The target, a LIM zinc-binding domain-containing protein from Spirochaetales: MKTLVCDVCKRPIQSPLKDRNYFHIEHRDLCEPCKDQLDMSLKPVMRAKHPFNYEWYQRLVMDSIEKAVSKGRF

The starting binder, an antibody Fv: VH: QVQLVQSGAEVKKPGASVKVSCKASGYKFEWYIINWMRQAPGQGLEWMGWIFVFFGDTKYADKFQGRVTFTLDTSISTAYMELSRLRSDDTAVYYCARHKYLNNTGLDYWGQGTLVTVSS VL: DVVMTQSPLSLPVTLGQPASISCRSSQSVVKDDGYTSLHWYLQKPGQSPQLLIYKVSNRSSGVPDRFSGSGSGTDFTLKISRVEAEDVGVYYCMQQSFSPSTFGQGTKLEIK

Structure prediction before any mutation:
């Protein structure tokens, strides 16, 4: 039996259902609240950038997640 | 369960506009990109573009740039595609489909399609 | 634009026999990160397309293991090890590595 834990907030993910109550991004697992916080934290950065560049966005996402993992929060 | 339910068939005259809806359920709408495709009778699939639900950014295929607009109503988990200045060769079944914006696993769920007929 | 070319365009197959569908791109669809967004869809008569294979070789949920995908660079193949009656329809390859996303012309599989 494998216990899944959010890599940011460190809380167990109860009854894990991928893409429903947690999100797997590269090598990290985020619970739904932390995924929502990630997206909200990126919103002003994304609004400042035109046009969309997917590769830049992927790097921004991972940089933000790794900082949040280090802090235990966004 | 994941569903994408589209609005019903439309009959339009040349020069008119059409707006097709795509209502999502069973998943977190904001976590996905909605793609729009069309398929003329007896023909293959053609990609029209996408809208990034959370950020609202759009990409349109060059062929449709200036005639197509994608919009959202996130309060009802619905995406819209509006195609203007319709011509007879816009007669097609229009599809919405989703993919993840990270770890893309293809267009895993599609709407049922909306037939748009353009005739004089 | 990346042009996706499928062959054959029409594929009559005897039940229980293998089938193979080719998809060739006009340029490499491998991104700098090594990932290849090359997908395969089946459109059964009167239905919406359904995802079979994503990222070259990964079967979508619920897809039987008689379906397999392979390839790299510009050449990709979908194989069905033993064709069943429910496999009838039009198969499309699609690339999402470069904008605009593009589909092959389709391969119509029929039981002969």
């Amino acid at each position: 039996m494998k216990t899944l834990v959010c890599d940011v907030c460190k809380r167990p993910i109860q009854s894990p259902l991928k893409d429903r109550n947690y999100f797997h991004i590269e090598h990290r697992d985020l619970c739904e609240p932390c995924k929502d916080q990630l997206d909200m934290s990126l919103k002003p950065v994304m609004r400042a950038k035109h046009p969309f560049n997917y590769e830049w966005y992927q790097r921004l996402v991972m940089d933000s997640i790794e900082k949040a993992v280090s802090k235990g929060r966004f | 369960q994941v569903q994408l339910v589209q609005s019903g068939a439309e009959v339009k005259k040349p020069g008119a506009s059409v707006k097709v809806s795509c209502k999502a359920s069973g998943y977190k709408f904001e976590w996905y990109i909605i793609n729009w495709m069309r398929q003329a009778p007896g023909q293959g699939l053609e990609w029209m573009g996408w809208i990034f639900v959370f950020f609202g950014d759009t990409k349109y295929a060059d062929k449709f740039q200036g005639r197509v607009t994608f919009t959202l109503d996130t309060s009802i988990s619905t995406a819209y595609m509006e195609l203007s200045r319709l011509r007879s060769d816009d007669t097609a079944v229009y599809y919405c489909a989703r993919h993840k914006y990270l770890n893309n696993t293809g267009l895993d769920y599609w709407g049922q399609g909306t037939l748009v007929t353009v005739s004089s | 634009d990346v042009v996706m070319t499928q062959s054959p365009l029409s594929l009559p197959v005897t039940l229980g026999q293998p089938a193979s569908i080719s998809c060739r791109s006009s340029q490499s669809v491998v991104k700098d990160d090594g990932y290849t967004s090359l997908h395969w869809y089946l459109q059964k008569p009167g239905q919406s397309p359904q995802l079979l294979i994503y990222k070259v070789s990964n079967r979508s949920s619920g897809v039987p293991d008689r379906f397999s995908g392979s390839g790299s660079g510009t050449d990709f193949t979908l194989k069905i090890s033993r064709v069943e009656a429910e496999d009838v329809g039009v198969y499309y390859c699609m690339q999402q590595s470069f904008s605009p996303s593009t589909f092959g012309q389709g391969t119509k599989l029929e039981i002969k």

The site has a charged patch around target Asp19, Glu32, Lys35 and Asp36, with Phe23 beside it. It also has a hydrophobic surface formed by Leu42, Met46, Phe52, Tyr54 and Tyr57, while Glu55 faces the antibody's light chain. Binder residues are marked heavy or light, all others belong to the target, and numbering runs sequentially along each chain. Every structure and binding effect here is computed, and none is measured. Each step tests a change against the best design so far, the incumbent.

Heavy Lys28, in CDR-H1, forms salt bridges with target Glu32 and Asp36. Does heavy Lys28Gln retain less affinity than the starting design? Yes, it is predicted to retain less. Its placement on the target is uncertain, but a neutral amide presumably cannot replace a positive charge beside these acids.

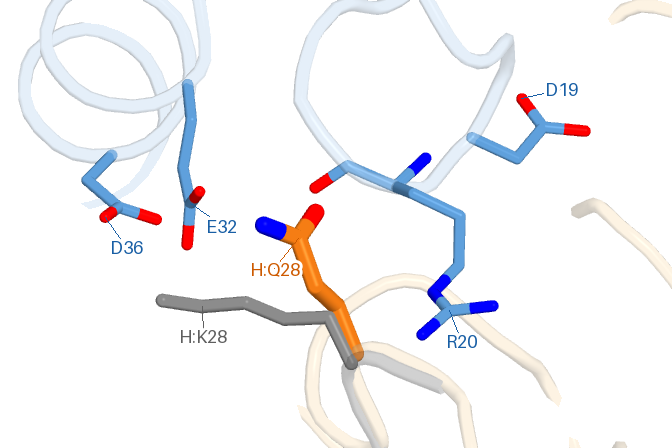
Heavy Lys28Gln is laid onto the earlier pose near target Asp19, Arg20, Glu32 and Asp36, with the old side chain gray, the new one orange and the target's residues blue. The close-ups each come from a single predicted structure, whose polar contacts are dashed; only those that persist from model to model count as bonds in the text.

Heavy Trp31, in the same loop, rests against target Asp19, Phe23, Glu32 and Lys35. Were the binder to carry heavy Trp31Gly, how would it fare? Likely worse than the incumbent. No reliable structure emerges, though glycine has no side chain to cover the surface that the broad indole ring does.

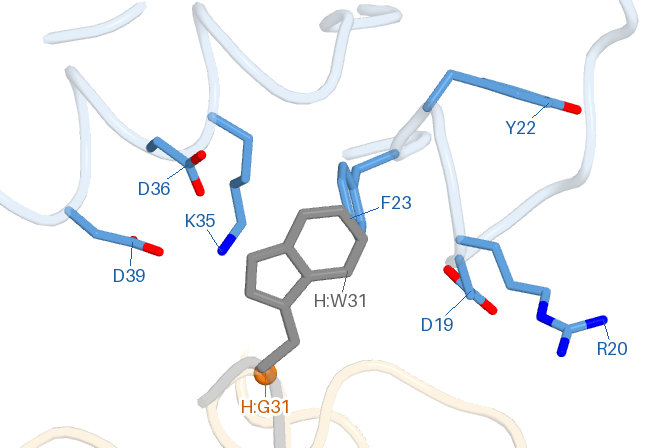
Heavy Trp31Gly is shown with target residues including Asp19, Phe23, Lys35 and Asp36.

Heavy Lys28Glu reverses the charge that pairs with target Glu32 and Asp36. Would it be worth keeping? No, predicted binding declines. The new contacts are unresolved, but glutamate and glutamine both give up the positive charge, and glutamate may add repulsion.

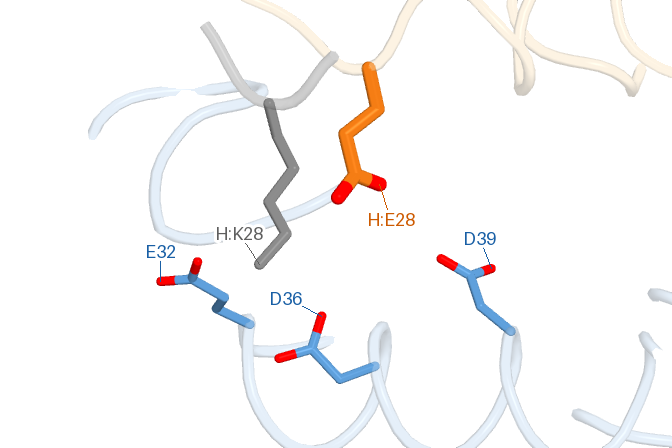
Heavy Lys28Glu appears beside target Glu32, Asp36 and Asp39.

Heavy Tyr101, in CDR-H3, hydrogen-bonds to target Lys35 and Asp39, makes a backbone hydrogen bond with Tyr54 and leans on Tyr57. Does heavy Tyr101Asn retain less affinity? Yes, by prediction it does. The variant cannot be placed with confidence; asparagine is probably too short to span these partners.

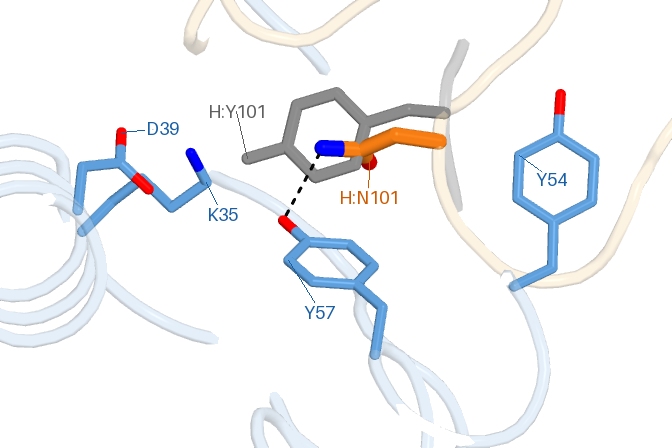
Heavy Tyr101Asn is shown with target Lys35, Asp39, Tyr54 and Tyr57.

Heavy Trp31Tyr swaps the ring lying against target Asp19, Phe23, Glu32 and Lys35 for another aromatic. How would the binder fare? It is expected to do worse. Without a dependable structure, we can only infer that tryptophan's size or shape matters beyond its being aromatic.

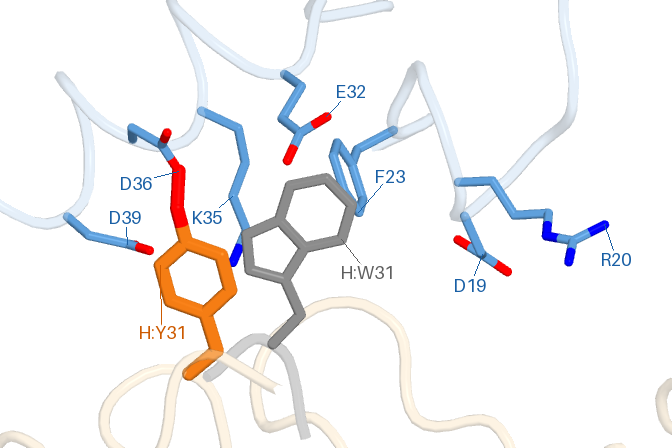
Heavy Trp31Tyr appears among target residues including Asp19, Phe23, Glu32 and Lys35.

Next door, heavy Tyr32 only grazes target Asp19. If heavy Tyr32Arg were adopted, would it be worth keeping? No, computed binding declines. The geometry is too uncertain to say why, but a nearby acid evidently does not guarantee that a positive charge will help.

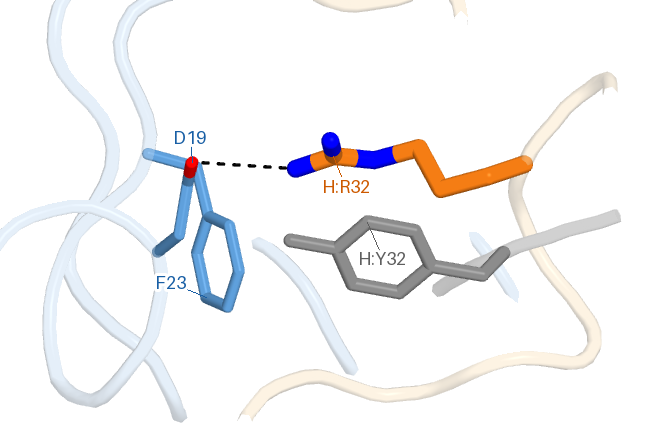
Heavy Tyr32Arg is shown near target Asp19 and Phe23.

Light Lys31, in CDR-L1, forms a salt bridge with target Glu55. Does light Lys31Arg retain less affinity? No, it is predicted to hold more, and it becomes the incumbent. The arginine lies against target Tyr54 and Glu55, so its flat guanidinium group may offer a better packing surface. Elsewhere, heavy Lys28 gains contact with target Arg20 but loses its bridge to Asp36, and heavy Tyr101 settles against Tyr54 while losing its hydrogen bonds to Lys35 and Asp39.

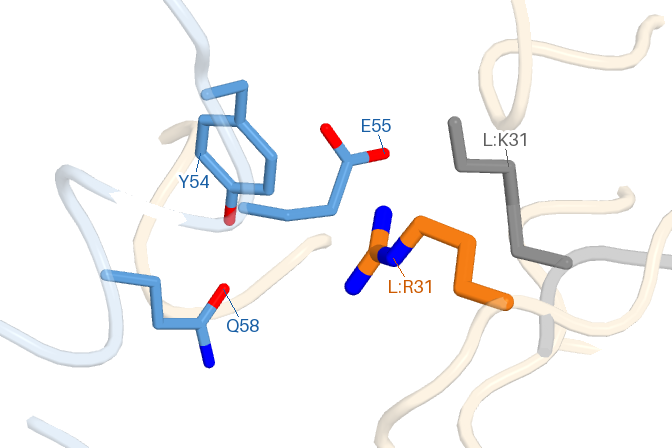
Light Lys31Arg appears with target Tyr54, Glu55 and Gln58.

Heavy Phe55, in CDR-H2, nestles among target Leu42, Lys43, Met46 and Tyr57. Were the binder to carry heavy Phe55Ser, how would it fare? Likely far worse than the incumbent. No trustworthy arrangement results, but a small, polar serine would presumably leave this largely hydrophobic patch uncovered.

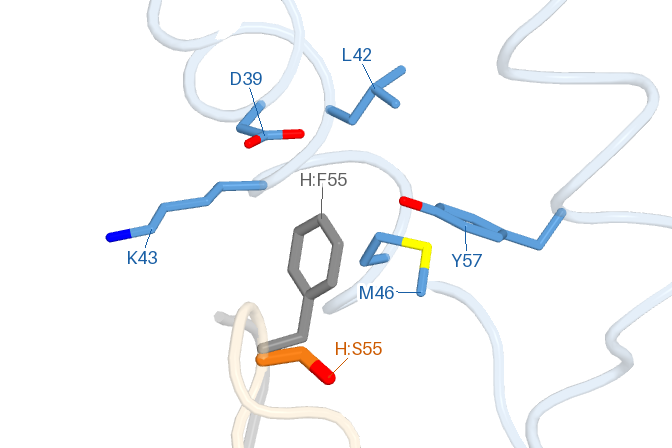
Heavy Phe55Ser is laid onto the earlier pose beside target Asp39, Leu42, Lys43, Met46 and Tyr57.

In the incumbent, heavy Tyr32 now touches target Asp19 and hydrogen-bonds to it. Would heavy Tyr32Val be worth keeping? No, modelled binding declines. Valine finds no lasting contact and the binder shifts: heavy Lys28 leaves target Arg20 and Glu32, heavy Glu30 pairs with Lys43, and heavy Trp31 meets Lys43 and Met46. The tyrosine ring may help hold the loop in place, which would also fit the arginine result.

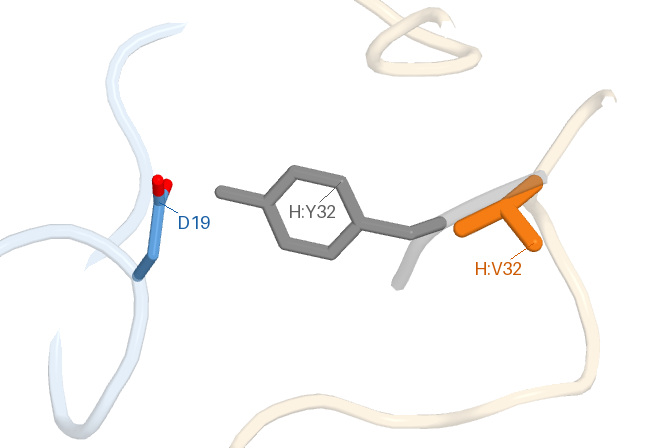
Heavy Tyr32Val is shown with target Asp19.

Heavy Tyr32Phe keeps that ring and removes the hydroxyl available to bond with target Asp19. Does it retain less affinity? No, it is predicted to hold far more, and it is carried forward. Phenylalanine still touches Asp19, which gains a contact with heavy Tyr27 and a salt bridge with heavy Arg98. Heavy Trp31 adds a hydrogen bond to target Asp36, although heavy Leu102 loses Gln58. Perhaps the ring supports the loop while dropping the hydroxyl frees Asp19 for a charged partner.

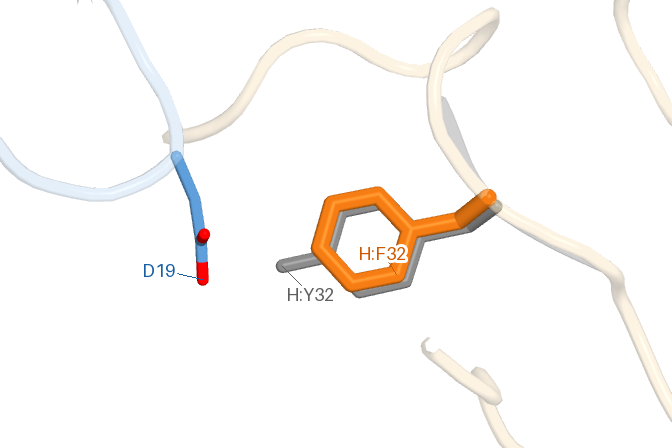
Heavy Tyr32Phe is shown with target Asp19.

Heavy Phe54, in CDR-H2, lies against target Asp39 and Lys43. How would a binder carrying heavy Phe54Lys fare? Likely worse than the incumbent. The lysine keeps contact with Asp39 and forms a salt bridge to it, but, among other rearrangements, heavy Phe55 loses target Leu42 and heavy Trp31 loses its bond to Asp36. The new ion pair apparently does not repay the disturbed packing.

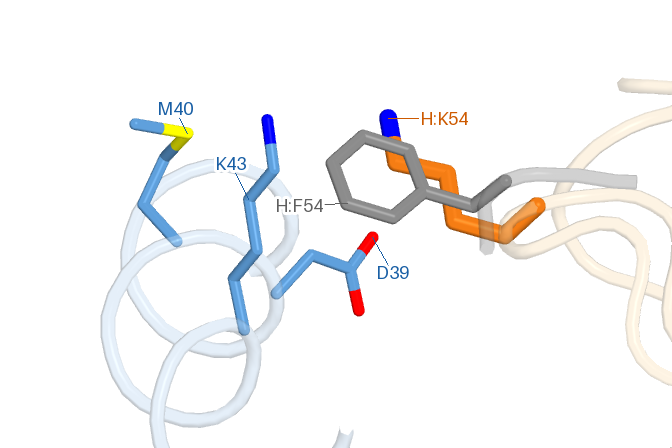
Heavy Phe54Lys appears beside target Asp39, Met40 and Lys43.

Heavy Trp31 now covers target Asp19 through Phe23, along with Glu32 and Lys35, and hydrogen-bonds to Asp36. Would heavy Trp31Gly be worth keeping in this setting? No, predicted binding declines. Glycine merely brushes Lys35. Heavy Lys28 takes up contact with target Phe23 as heavy Lys100 loses it, and heavy His99 reaches Tyr54, but these adjustments seem unable to replace the indole.

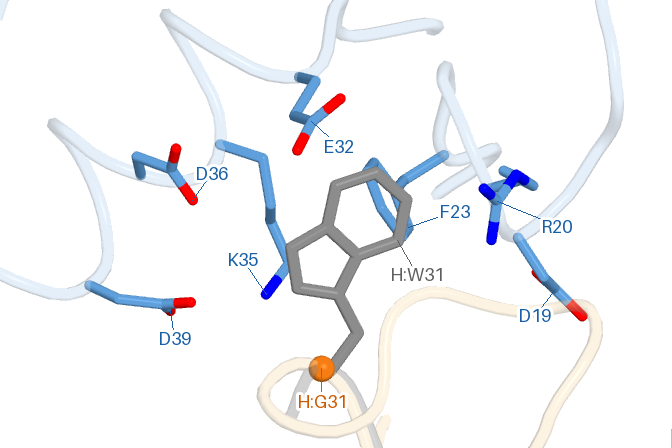
Heavy Trp31Gly is shown with target residues including Asp19, Phe23, Lys35 and Asp36.

Light Arg31 rests against target Tyr54 and Glu55. Does light Arg31Asp retain less affinity? Yes, its computed affinity is lower. Aspartate makes no stable contact, and light Tyr35 loses touch with target Glu26. Unlike lysine or arginine, a short acid probably has neither the reach nor the charge to engage Glu55.

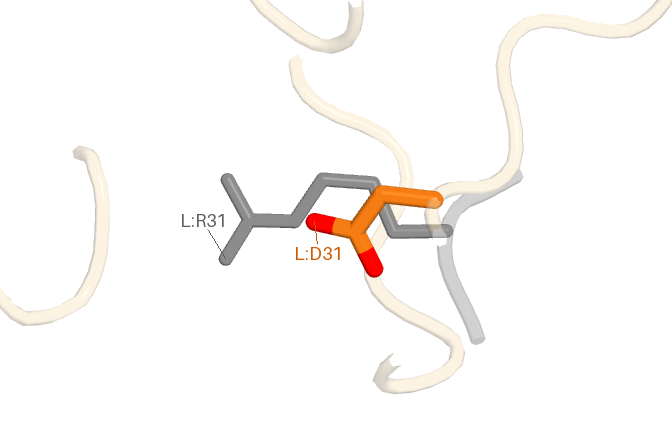
Light Arg31Asp is shown with the old binder laid onto the new pose and no target residue close enough to draw.

Heavy Lys100, in CDR-H3, forms a salt bridge with target Asp19, touches Phe23 and hydrogen-bonds to the backbone of His24. Were the binder to carry heavy Lys100Asp, how would it fare? Likely better, and this variant becomes the incumbent. The local contacts do not explain it, since aspartate gives up those interactions and sits near the like charge of Asp19. The benefit may be indirect: heavy Phe32 now meets target Phe23, heavy Ile33 touches Tyr54, and heavy His99 hydrogen-bonds to Tyr54, though contacts with Asn21 and Glu26 lapse.

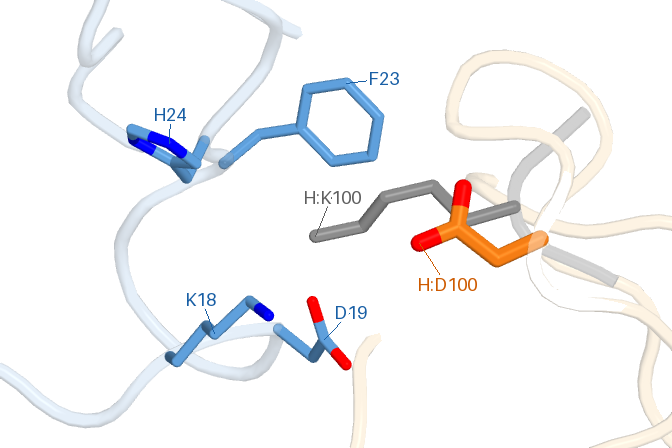
Heavy Lys100Asp appears with target Lys18, Asp19, Phe23 and His24.

Heavy Trp31 still spans target Asp19, Arg20, Tyr22, Phe23, Glu32 and Lys35, and bonds to Asp36. Would heavy Trp31Tyr be worth keeping here? No, modelled binding declines. Tyrosine preserves the Asp36 bond and touches Phe23, Lys35 and Asp39, but lets go of the rest. With the hydrogen bond intact, the likely shortfall is its smaller ring.

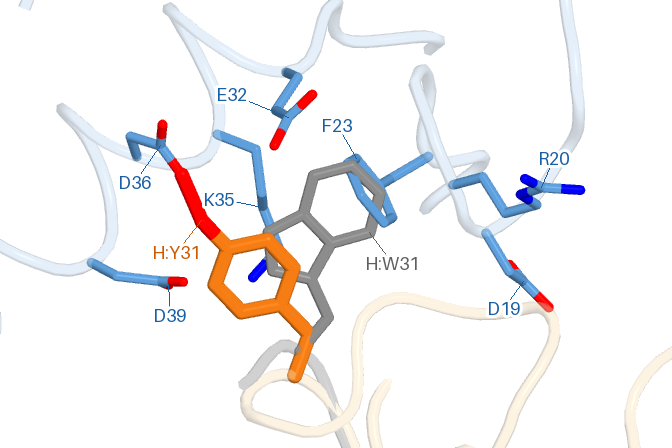
Heavy Trp31Tyr is shown with target residues including Phe23, Lys35, Asp36 and Asp39.

Heavy Asn103, in CDR-H3, hydrogen-bonds to the backbone of target His24 and touches Ile25. Does heavy Asn103Leu retain less affinity? Yes, it is predicted to retain far less. Leucine still touches Ile25, but the backbone bond is gone, as are the contact of heavy Phe32 with Phe23 and the bond from heavy His99 to Tyr54. Since the two side chains are similar in size, the polar amide probably anchors this loop.

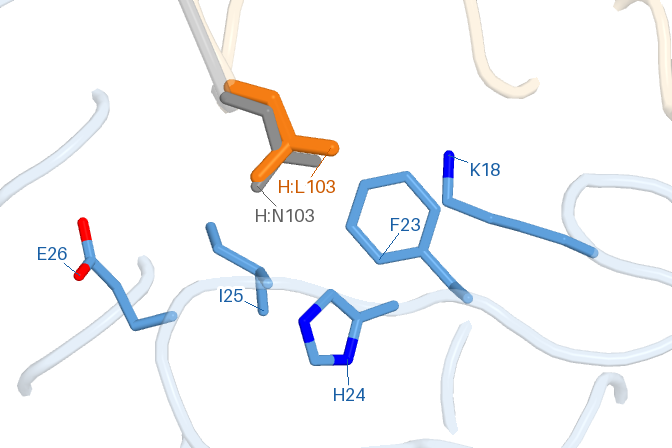
Heavy Asn103Leu appears among target residues including His24, Ile25 and Glu26.

Light Asp33, in CDR-L1, makes only glancing contact with target Glu55. How would a binder carrying light Asp33Thr fare? Likely better than the incumbent, so the change is kept. Threonine sits against Glu55 and hydrogen-bonds to it, and light Tyr35 joins in touching Glu55, while heavy Ile33 loses Tyr54. Replacing an acid with a hydroxyl plausibly turns repulsion into a favorable contact.

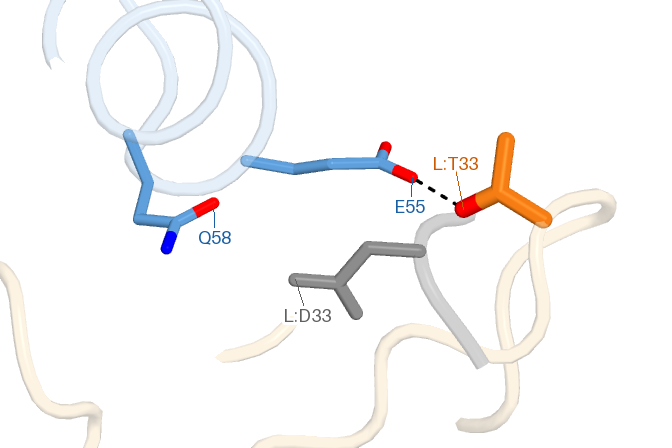
Light Asp33Thr is shown with target Glu55 and Gln58.

The best design of the series carries light Lys31Arg, heavy Tyr32Phe, heavy Lys100Asp and light Asp33Thr, and is predicted to bind far better than the start.

Its sequence: VH: QVQLVQSGAEVKKPGASVKVSCKASGYKFEWFIINWMRQAPGQGLEWMGWIFVFFGDTKYADKFQGRVTFTLDTSISTAYMELSRLRSDDTAVYYCARHDYLNNTGLDYWGQGTLVTVSS VL: DVVMTQSPLSLPVTLGQPASISCRSSQSVVRDTGYTSLHWYLQKPGQSPQLLIYKVSNRSSGVPDRFSGSGSGTDFTLKISRVEAEDVGVYYCMQQSFSPSTFGQGTKLEIK

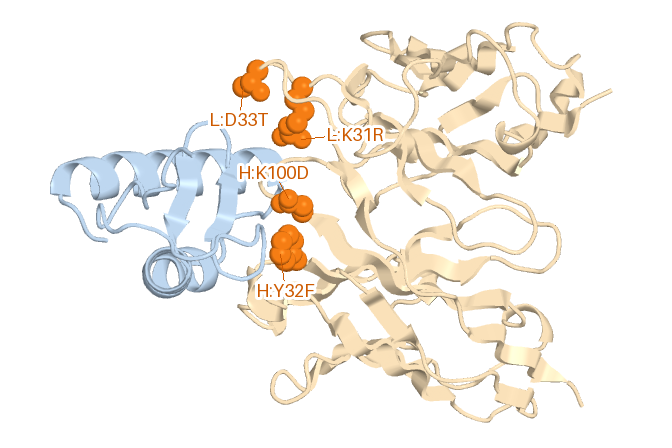
The whole final complex shows the target in pale blue, the binder in pale orange and the side chains that differ from the start as orange spheres.

So what does this target want from a binder? The predictions favor large aromatics in the first two heavy-chain loops. Heavy Trp31 and heavy Phe32 cover target Asp19 and Phe23, while heavy Phe54 and especially heavy Phe55 cover the helix from Asp39 to Met46. In CDR-H3, they favor heavy Tyr101 against target Tyr54 and Tyr57, and strongly favor the amide of heavy Asn103 at the His24 backbone. Heavy Trp50, heavy Phe52 and heavy Leu102 complete the modelled hydrophobic contact, though no step tests them.

The predicted charge preferences depend on position: a positive heavy Lys28 beside target Glu32 and Asp36, and light Arg31 with a neutral, hydrogen-bonding light Thr33 at Glu55. With heavy Arg98 already paired to target Asp19, aspartate ranks above lysine at heavy position 100, for reasons that remain unclear. The predictions argue against shrinking the aromatic rings, placing acids opposite target Glu32 or Glu55, making heavy position 103 nonpolar, and trading a ring for a positive charge simply because an acid lies nearby.